The surface this nanobody covers is built mainly from a helix of the target, a cytidine deaminase from Nonomuraea. The helix presents a hydrophobic patch alongside a mixture of acidic and basic side chains, and nearby loops and strands complete the site. All structures and outcomes here are computed rather than measured, so every effect on binding is a prediction.

Target sequence: MTVGARSAICSSIAARPHEETAVARDIDFDLIKEAKELASRCYDGKNHHVAAAARAPDGRTVVGMSVSHFLGGPCAEVVIIGSAAAQRIYELTTMVVVGLAGRVLIPPCGRCRQALFDYFPSMDILIGDPPAVIPIAELLPLPYRRWLTDPRGVSSMGGNHEDPFAGR

Starting nanobody: QVQLQESGGGLVQAGGSLRLSCAASAAVSRLYMMGWYRQAPGKERAAAAAAWDDGDILAADSVKGRFTISRDNAKNTVYLQMNSLKPEDTAVYYCAARLTRENRRRYWGQGTQVTVSS

Structure prediction before any mutation:
Amino acid sequence: MTVGARSAICSSIAARPHEETAVARDIDFDLIKEAKELASRCYDGKNHHVAAAARAPDGRTVVGMSVSHFLGGPCAEVVIIGSAAAQRIYELTTMVVVGLAGRVLIPPCGRCRQALFDYFPSMDILIGDPPAVIPIAELLPLPYRRWLTDPRGVSSMGGNHEDPFAGR
Amino acid sequence: QVQLQESGGGLVQAGGSLRLSCAASAAVSRLYMMGWYRQAPGKERAAAAAAWDDGDILAADSVKGRFTISRDNAKNTVYLQMNSLKPEDTAVYYCAARLTRENRRRYWGQGTQVTVSS
């Protein structure tokens, strides 16, 4: 019982070589597991049905639960965007969304596909059983673009998306 | 710190089977995650299957139904039962582990060669 004064706690600050790389095409099993663990701990059966997890380029994880509300509460994906920003995380490379208390990897809804594409156009989404890696752009091949309906709309777009016609 | 030693690789005919083992030495009584990755010639290392300390598992599509991952937590050992082997399964198979849920560092074994002849 007394073995547990872990030097790992004391050595968590110690410089350690990075022996792993984050590869966009590799299936991030750890991210999926984090989303499923969140769903298992935090599913309430009433207002918070969907869990999501996202990976930053530096390896940090951001998680979120959906908020159900008749006035349009945010999906877990949108909660993650806000939570990431609160941690000064402005880039996310991979996201997974789980439903049915963590049993299924679900695609983002259409609203969230637009938001994720606008903020993180190179993001990969993990979907399905077995898990597959699908770029957000493939889930939204013809995204809505405000600059197509308002010439000044480009400057008011959310996220890090740039006008594809800049410099023409 | 985690040290990983793979065993069980080798040459096998197509349609055959192999069982890979990976024994871990670590300061903890149970590793958070143990898994198998593989790297075919000219390809990037890819995840094949993983198992967590709560019994949950994930497997890639390319191996689902043919490969089975299992763990013996008392021995900190993970196994990969590989059935119905194809020449495409030829690769170096690497054991991977994570020590705790909070520590995201992934430890790797030296790899074991699996060669499937036609």
């Amino acid at each position: 019982m007394t073995v547990g004064a872990r030097s790992a706690i004391c050595s968590s600050i110690a410089a350690r070589p990075h022996e792993e790389t984050a590869v966009a095409r590799d299936i991030d099993f750890d991210l999926i597991k984090e989303a499923k663990e969140l769903a298992s701990r935090c599913y309430d059966g009433k207002n918070h049905h969907v869990a999501a997890a996202a990976r930053a380029p530096d390896g940090r994880t951001v998680v979120g639960m959906s908020v159900s509300h008749f006035l349009g509460g945010p999906c877990a994906e949108v909660v993650i965007i806000g939570s990431a920003a609160a941690q000064r995380i402005y880039e996310l490379t991979t996201m997974v969304v789980v439903g049915l208390a963590g049993r299924v990897l679900i695609p983002p809804c259409g609203r969230c596909r637009q938001a994720l594409f606008d903020y993180f156009p190179s993001m990969d989404i993990l979907i399905g059983d077995p898990p597959a890696v699908i770029p957000i752009a493939e889930l939204l091949p013809l995204p809505y673009r405000r600059w197509l309906t308002d010439p000044r709309g480009v400057s008011s777009m959310g996220g890090n998306h740039e006008d594809p016609f800049a410099g023409r | 710190q985690v040290q990983l030693q793979e065993s069980g690789g080798g040459l096998v005919q197509a349609g055959g089977s192999l069982r890979l083992s990976c024994a871990a030495s670590a300061a903890v009584s149970r590793l958070y995650m143990m898994g198998w990755y593989r790297q075919a010639p000219g390809k990037e290392r890819a995840a094949a299957a993983a198992a967590w300390d709560d019994g949950d598992i994930l497997a890639a599509d390319s191996v689902k139904g043919r490969f089975t991952i299992s763990r013996d937590n008392a021995k900190n050992t993970v196994y990969l039962q590989m059935n119905s082997l194809k020449p495409e399964d030829t690769a170096v198979y690497y054991c991977a582990a994570r020590l705790t849920r909070e520590n995201r560092r992934r430890y790797w074994g030296q790899g074991t060669q699996v060669t499937v002849s036609s």

Numbering runs sequentially along each chain, without an antibody scheme. The binder uses framework residues as well as its three variable loops, CDR1, CDR2 and CDR3.

## Round 1: Position 98

Mutating R to P at position 98 makes predicted affinity fall sharply, so the starting design stays. In CDR3, R98 rests against target D30 and forms a salt bridge with it, whereas the variant cannot be placed on the target with confidence. Proline removes the positive charge and restricts the backbone, and either change could be responsible.

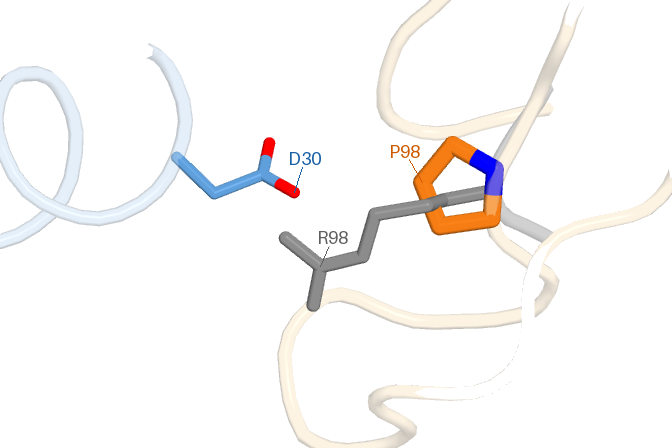
R to P at position 98, overlaid on the earlier pose, with the old side chain gray, the new one orange and target D30 blue. Here and below, any dashes link polar atoms that lie close in one sampled model; the description keeps to bonds found in a majority of the models.

## Round 2: Position 106

The change from R to Y at position 106 is predicted to be very damaging and is discarded. This CDR3 arginine also makes a salt bridge with target D30, and without it no reliable binding arrangement emerges. Tyrosine can donate a hydrogen bond but is neutral, which suggests that charge matters here.

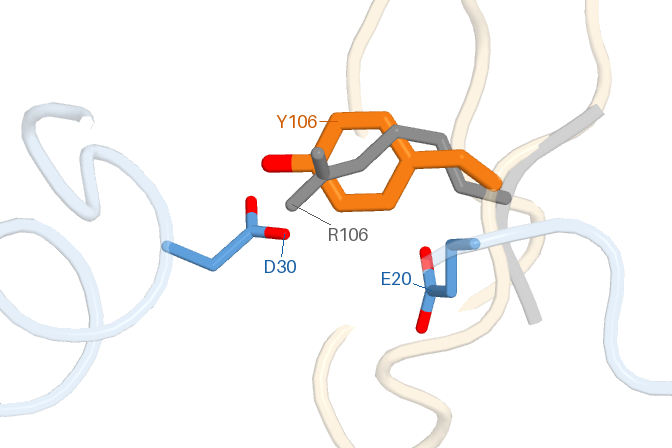
R to Y at position 106, overlaid on the earlier pose, with target E20 and D30.

## Round 3: Position 32

With Y to R at position 32, predicted affinity falls steeply, and the start remains the best design so far. Y32 in CDR1 hydrogen bonds to target E37. Arginine could in principle pair with that glutamate, yet the variant's placement is uncertain. The shape and reach of tyrosine may count for more than an opposite charge.

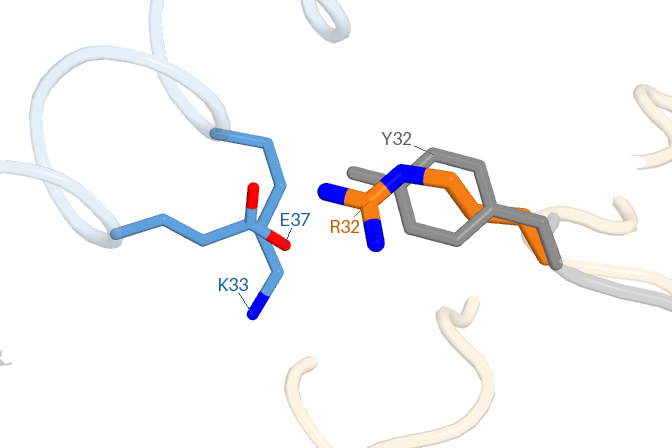
Y to R at position 32, overlaid on the earlier pose, with target K33 and E37.

## Round 4: Position 52

Predicted affinity rises on mutating W to Y at position 52. The CDR2 tryptophan lies against target F29 and K33. Tyrosine keeps the K33 contact and adds hydrogen bonds to target D30 and the backbone of F29. A close approach of like charges, binder D54 and target E37, also disappears. The smaller ring and its hydroxyl probably suit this partly polar site better, and Y52 is carried forward.

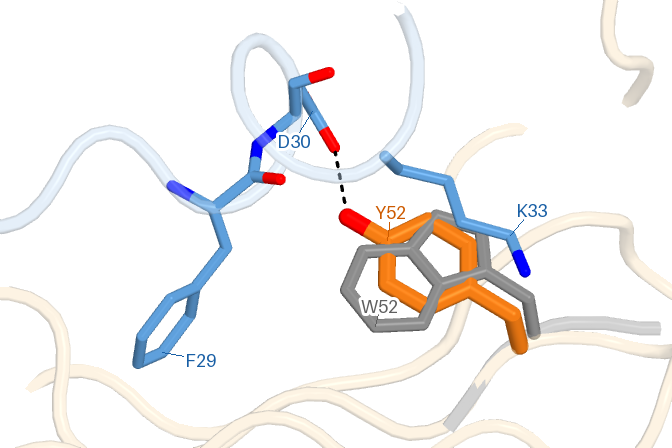
W to Y at position 52, with target F29, D30 and K33.

## Round 5: Positions 52 and 106

Combining Y to D at position 52 with R to I at position 106 is predicted to be severely damaging, and neither is kept. Both original residues engage target D30, and the variant has no dependable modeled complex. Aspartate may repel D30, while isoleucine cannot form the salt bridge, but their effects cannot be separated.

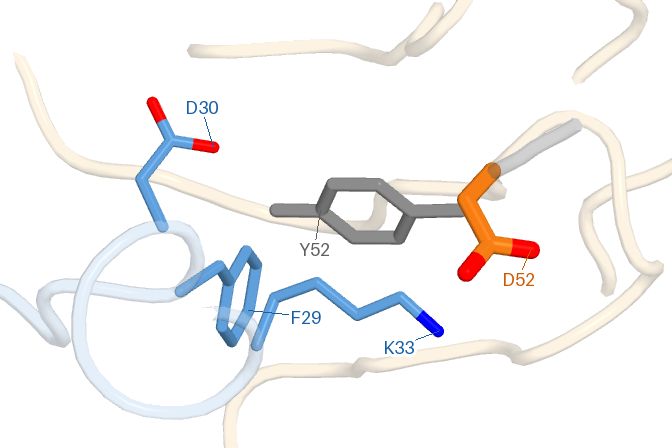
Y to D at position 52, overlaid on the earlier pose, with target F29, D30 and K33.

## Round 6: Positions 56 and 106

Together, D to Y at position 56 and R to T at position 106 cause a large fall in predicted affinity and are set aside. In the best design so far, D56 in CDR2 pairs with target K33, and binder R106 with target D30. The variant lacks both charges and finds no convincing fit. Given round 2, losing R106 might be enough, so little can be concluded about position 56.

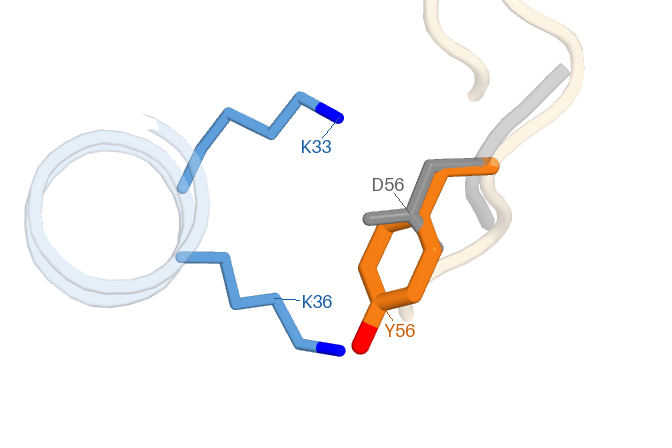
D to Y at position 56, overlaid on the earlier pose, with target K33 and K36.

## Round 7: Positions 52 and 58

This round joins Y to H at position 52 with L to F at position 58, and predicted affinity falls far below that of the best design so far. L58 in CDR2 sits against the hydrophobic target residues F29 and I32. Phenylalanine might crowd them, and histidine might be too short to reproduce tyrosine's hydrogen bonds, though the modeled complex is too uncertain to tell. Both mutations are dropped.

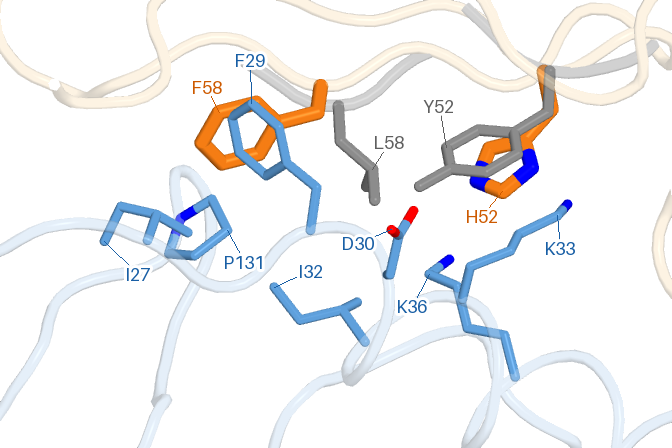
L to F at position 58 and Y to H at position 52, overlaid on the earlier pose, with target residues including F29, D30, I32 and K33.

## Round 8: Position 59

Changing A to Y at position 59 is predicted to be tolerated, leaving affinity about the same. At this CDR2 position, alanine and tyrosine alike only graze target F29, P130 and P131. The added bulk apparently finds no useful partner, and the best design so far keeps its alanine.

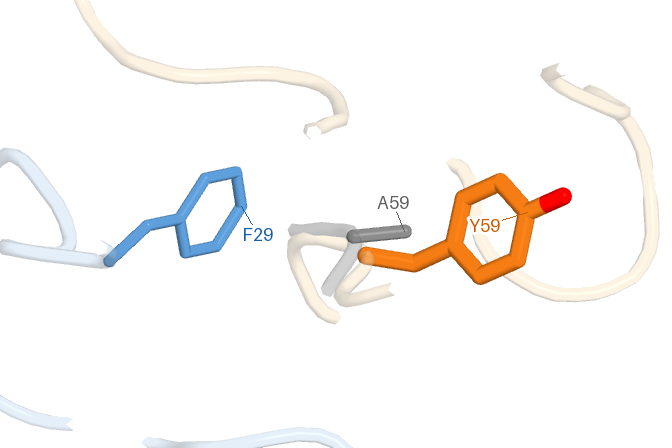
A to Y at position 59, with target F29.

## Round 9: Positions 32 and 58

The pair Y to R at position 32 and L to P at position 58 is predicted to be highly damaging and is rejected. No trustworthy complex results, as with the arginine alone in round 3. Proline could also weaken packing against target F29 and I32 or distort CDR2, but its own cost is unknown.

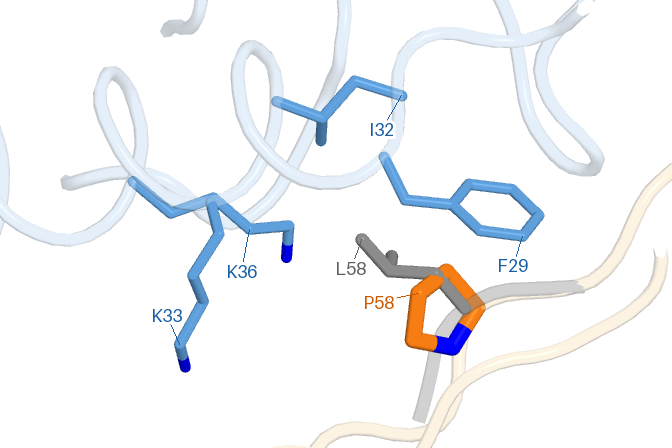
L to P at position 58, overlaid on the earlier pose, with target F29, I32, K33 and K36.

## Round 10: Position 52

On mutating Y to F at position 52, predicted affinity falls. Phenylalanine still rests against target K33 but loses the hydrogen bonds to target D30 and the F29 backbone. Since the two side chains differ only by a hydroxyl, this comparison is good evidence that the hydroxyl contributes. Y52 stays.

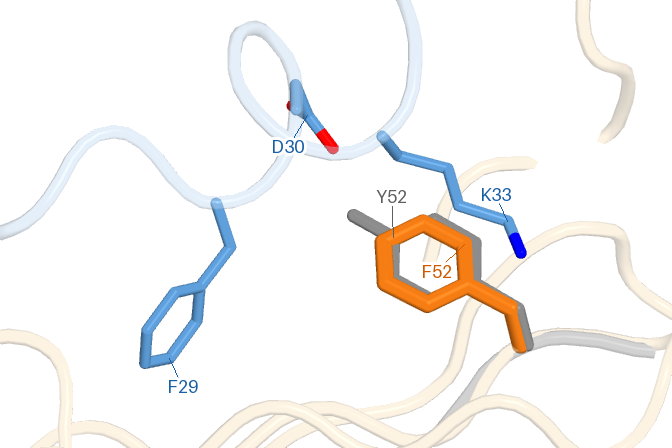
Y to F at position 52, with target F29, D30 and K33.

## Round 11: Position 101

The mutation R to N at position 101 is predicted to be strongly damaging. R101 in CDR3 forms a salt bridge with target E37, although it also lies near the positive target R41. The shorter, neutral asparagine scarcely reaches E37. The salt bridge therefore seems to outweigh any repulsion, and the arginine is retained.

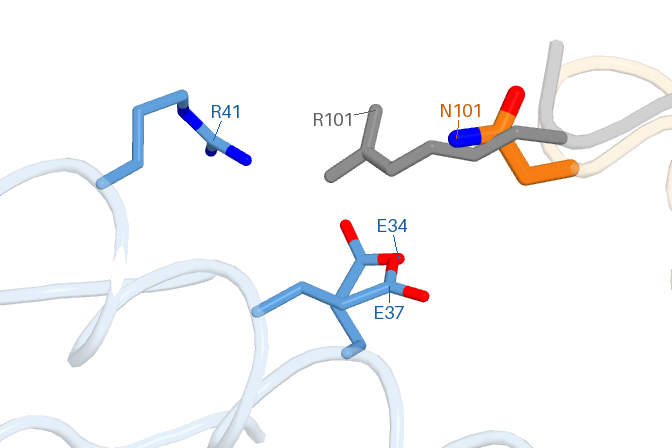
R to N at position 101, with target E34, E37 and R41.

## Round 12: Positions 59 and 104

When A to W at position 59 accompanies R to N at position 104, predicted affinity falls, and neither is adopted. Tryptophan, like alanine, only brushes target F29, P130 and P131. In CDR3, position 104 trades a marginal contact with target T61 for one with target G59. These faint contacts do not explain the result, although the return of binder D54 to the vicinity of target E37 may add repulsion.

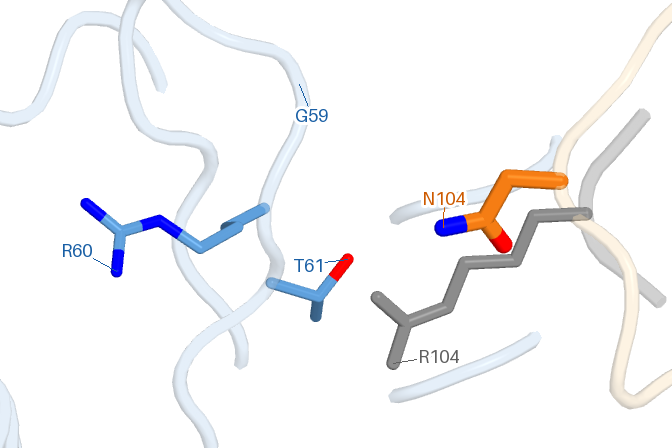
R to N at position 104, with target G59, R60 and T61.

## Round 13: Positions 56 and 59

Combining D to L at position 56 with A to Y at position 59 is predicted to be advantageous. Leucine gives up the salt bridge to target K33 and instead nestles against target K33 and K36. Elsewhere, binder Y32 gains packing against target K33, and binder Y52 against target F29.

Binder Y59 still makes only glancing contact and changes little alone in round 8, so leucine is the likely source of the gain. Lysine carries its charge at the end of a long hydrocarbon chain, and covering that chain can be worth more than a salt bridge exposed to water. Both mutations enter the best design so far.

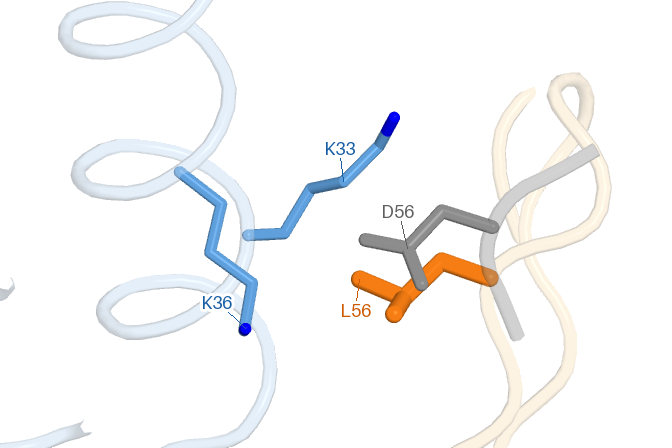
D to L at position 56, with target K33 and K36.

## Round 14: Positions 54 and 58

With D to L at position 54 and L to V at position 58, predicted affinity falls greatly, so both are discarded. D54 in CDR2 supplies the remaining salt bridge to target K33, and binder L58 covers target F29 and I32. The variant has no well-defined placement. Lost charge pairing, valine's shorter reach, or both could account for this.

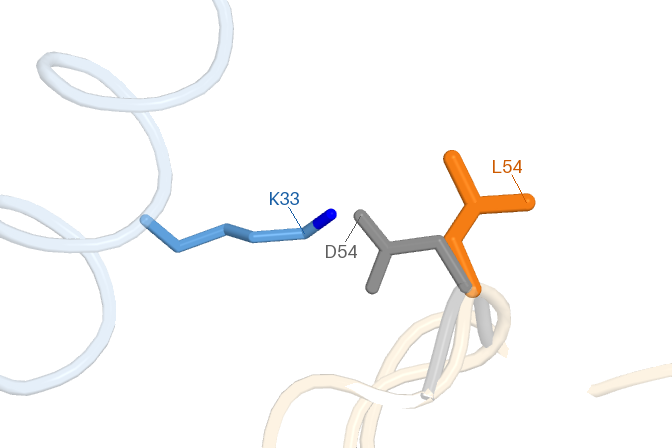
D to L at position 54, overlaid on the earlier pose, with target K33.

## Round 15: Position 52

Mutating Y to T at position 52 is predicted to be very damaging. The tyrosine now packs against target F29, D30 and K33 and hydrogen bonds to the D30 side chain and the backbones of F29 and D30. With threonine, the binding arrangement becomes uncertain, plausibly because its hydroxyl has no ring to carry it toward the helix. Y52 is kept.

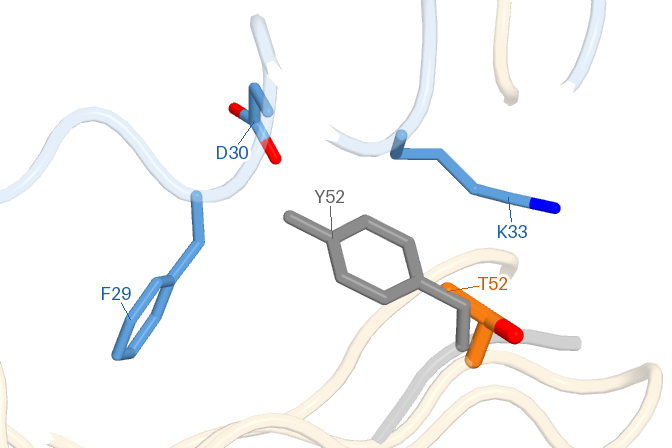
Y to T at position 52, overlaid on the earlier pose, with target F29, D30 and K33.

## Round 16: Position 32

After the change from Y to E at position 32, predicted affinity falls sharply, and the mutation is not kept. Binder Y32 lies against target K33 while hydrogen bonding to target E37. Glutamate lacks the ring and may repel E37, which could explain why the variant cannot be reliably positioned.

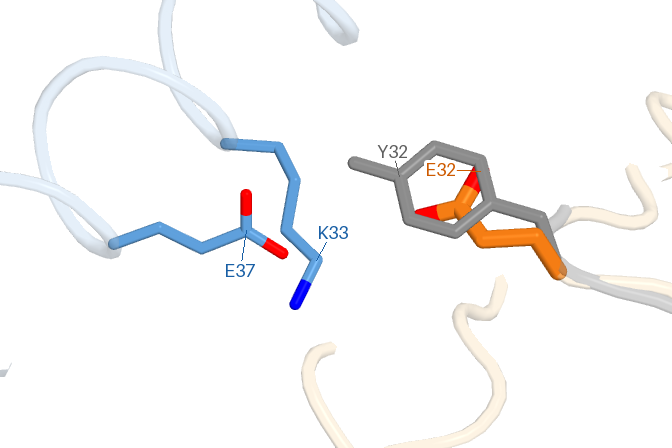
Y to E at position 32, overlaid on the earlier pose, with target K33 and E37.

## The final design and the target's preferences

The best design overall comes from round 13 and carries W to Y at position 52, D to L at position 56 and A to Y at position 59. Its predicted affinity is far above that of the start, and its interface is modeled with moderate confidence.

Final nanobody: QVQLQESGGGLVQAGGSLRLSCAASAAVSRLYMMGWYRQAPGKERAAAAAAYDDGLILYADSVKGRFTISRDNAKNTVYLQMNSLKPEDTAVYYCAARLTRENRRRYWGQGTQVTVSS

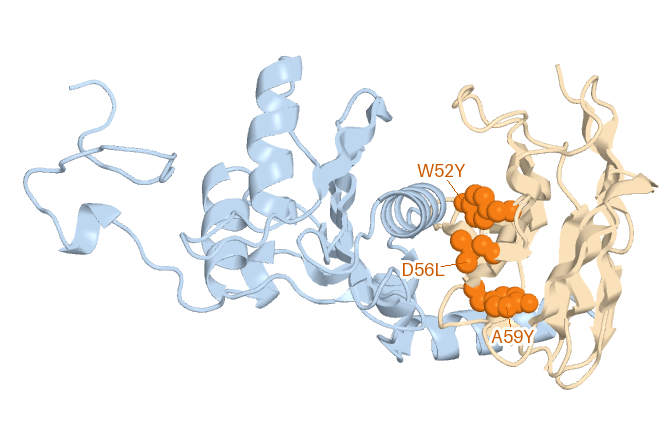
The whole final complex, with the target pale blue, the binder pale orange and the side chains that differ from the start as orange spheres.

The predictions favor a binder that combines packing along the target helix with partners for its charges. At binder position 52 they favor tyrosine, whose ring and hydroxyl engage target F29, D30 and K33, and at position 32 another tyrosine, spanning target K33 and E37. Leucine suits position 56, against target K33 and K36. Arginine is favored at positions 98 and 106, facing target D30, and at position 101, facing target E37. Binder D54 and L58 seem worth preserving, although neither is tested alone, while position 59 accepts alanine or tyrosine.

The predictions argue against neutralizing those three arginines, putting a charged residue at position 32, or taking either the ring or the hydroxyl away from position 52.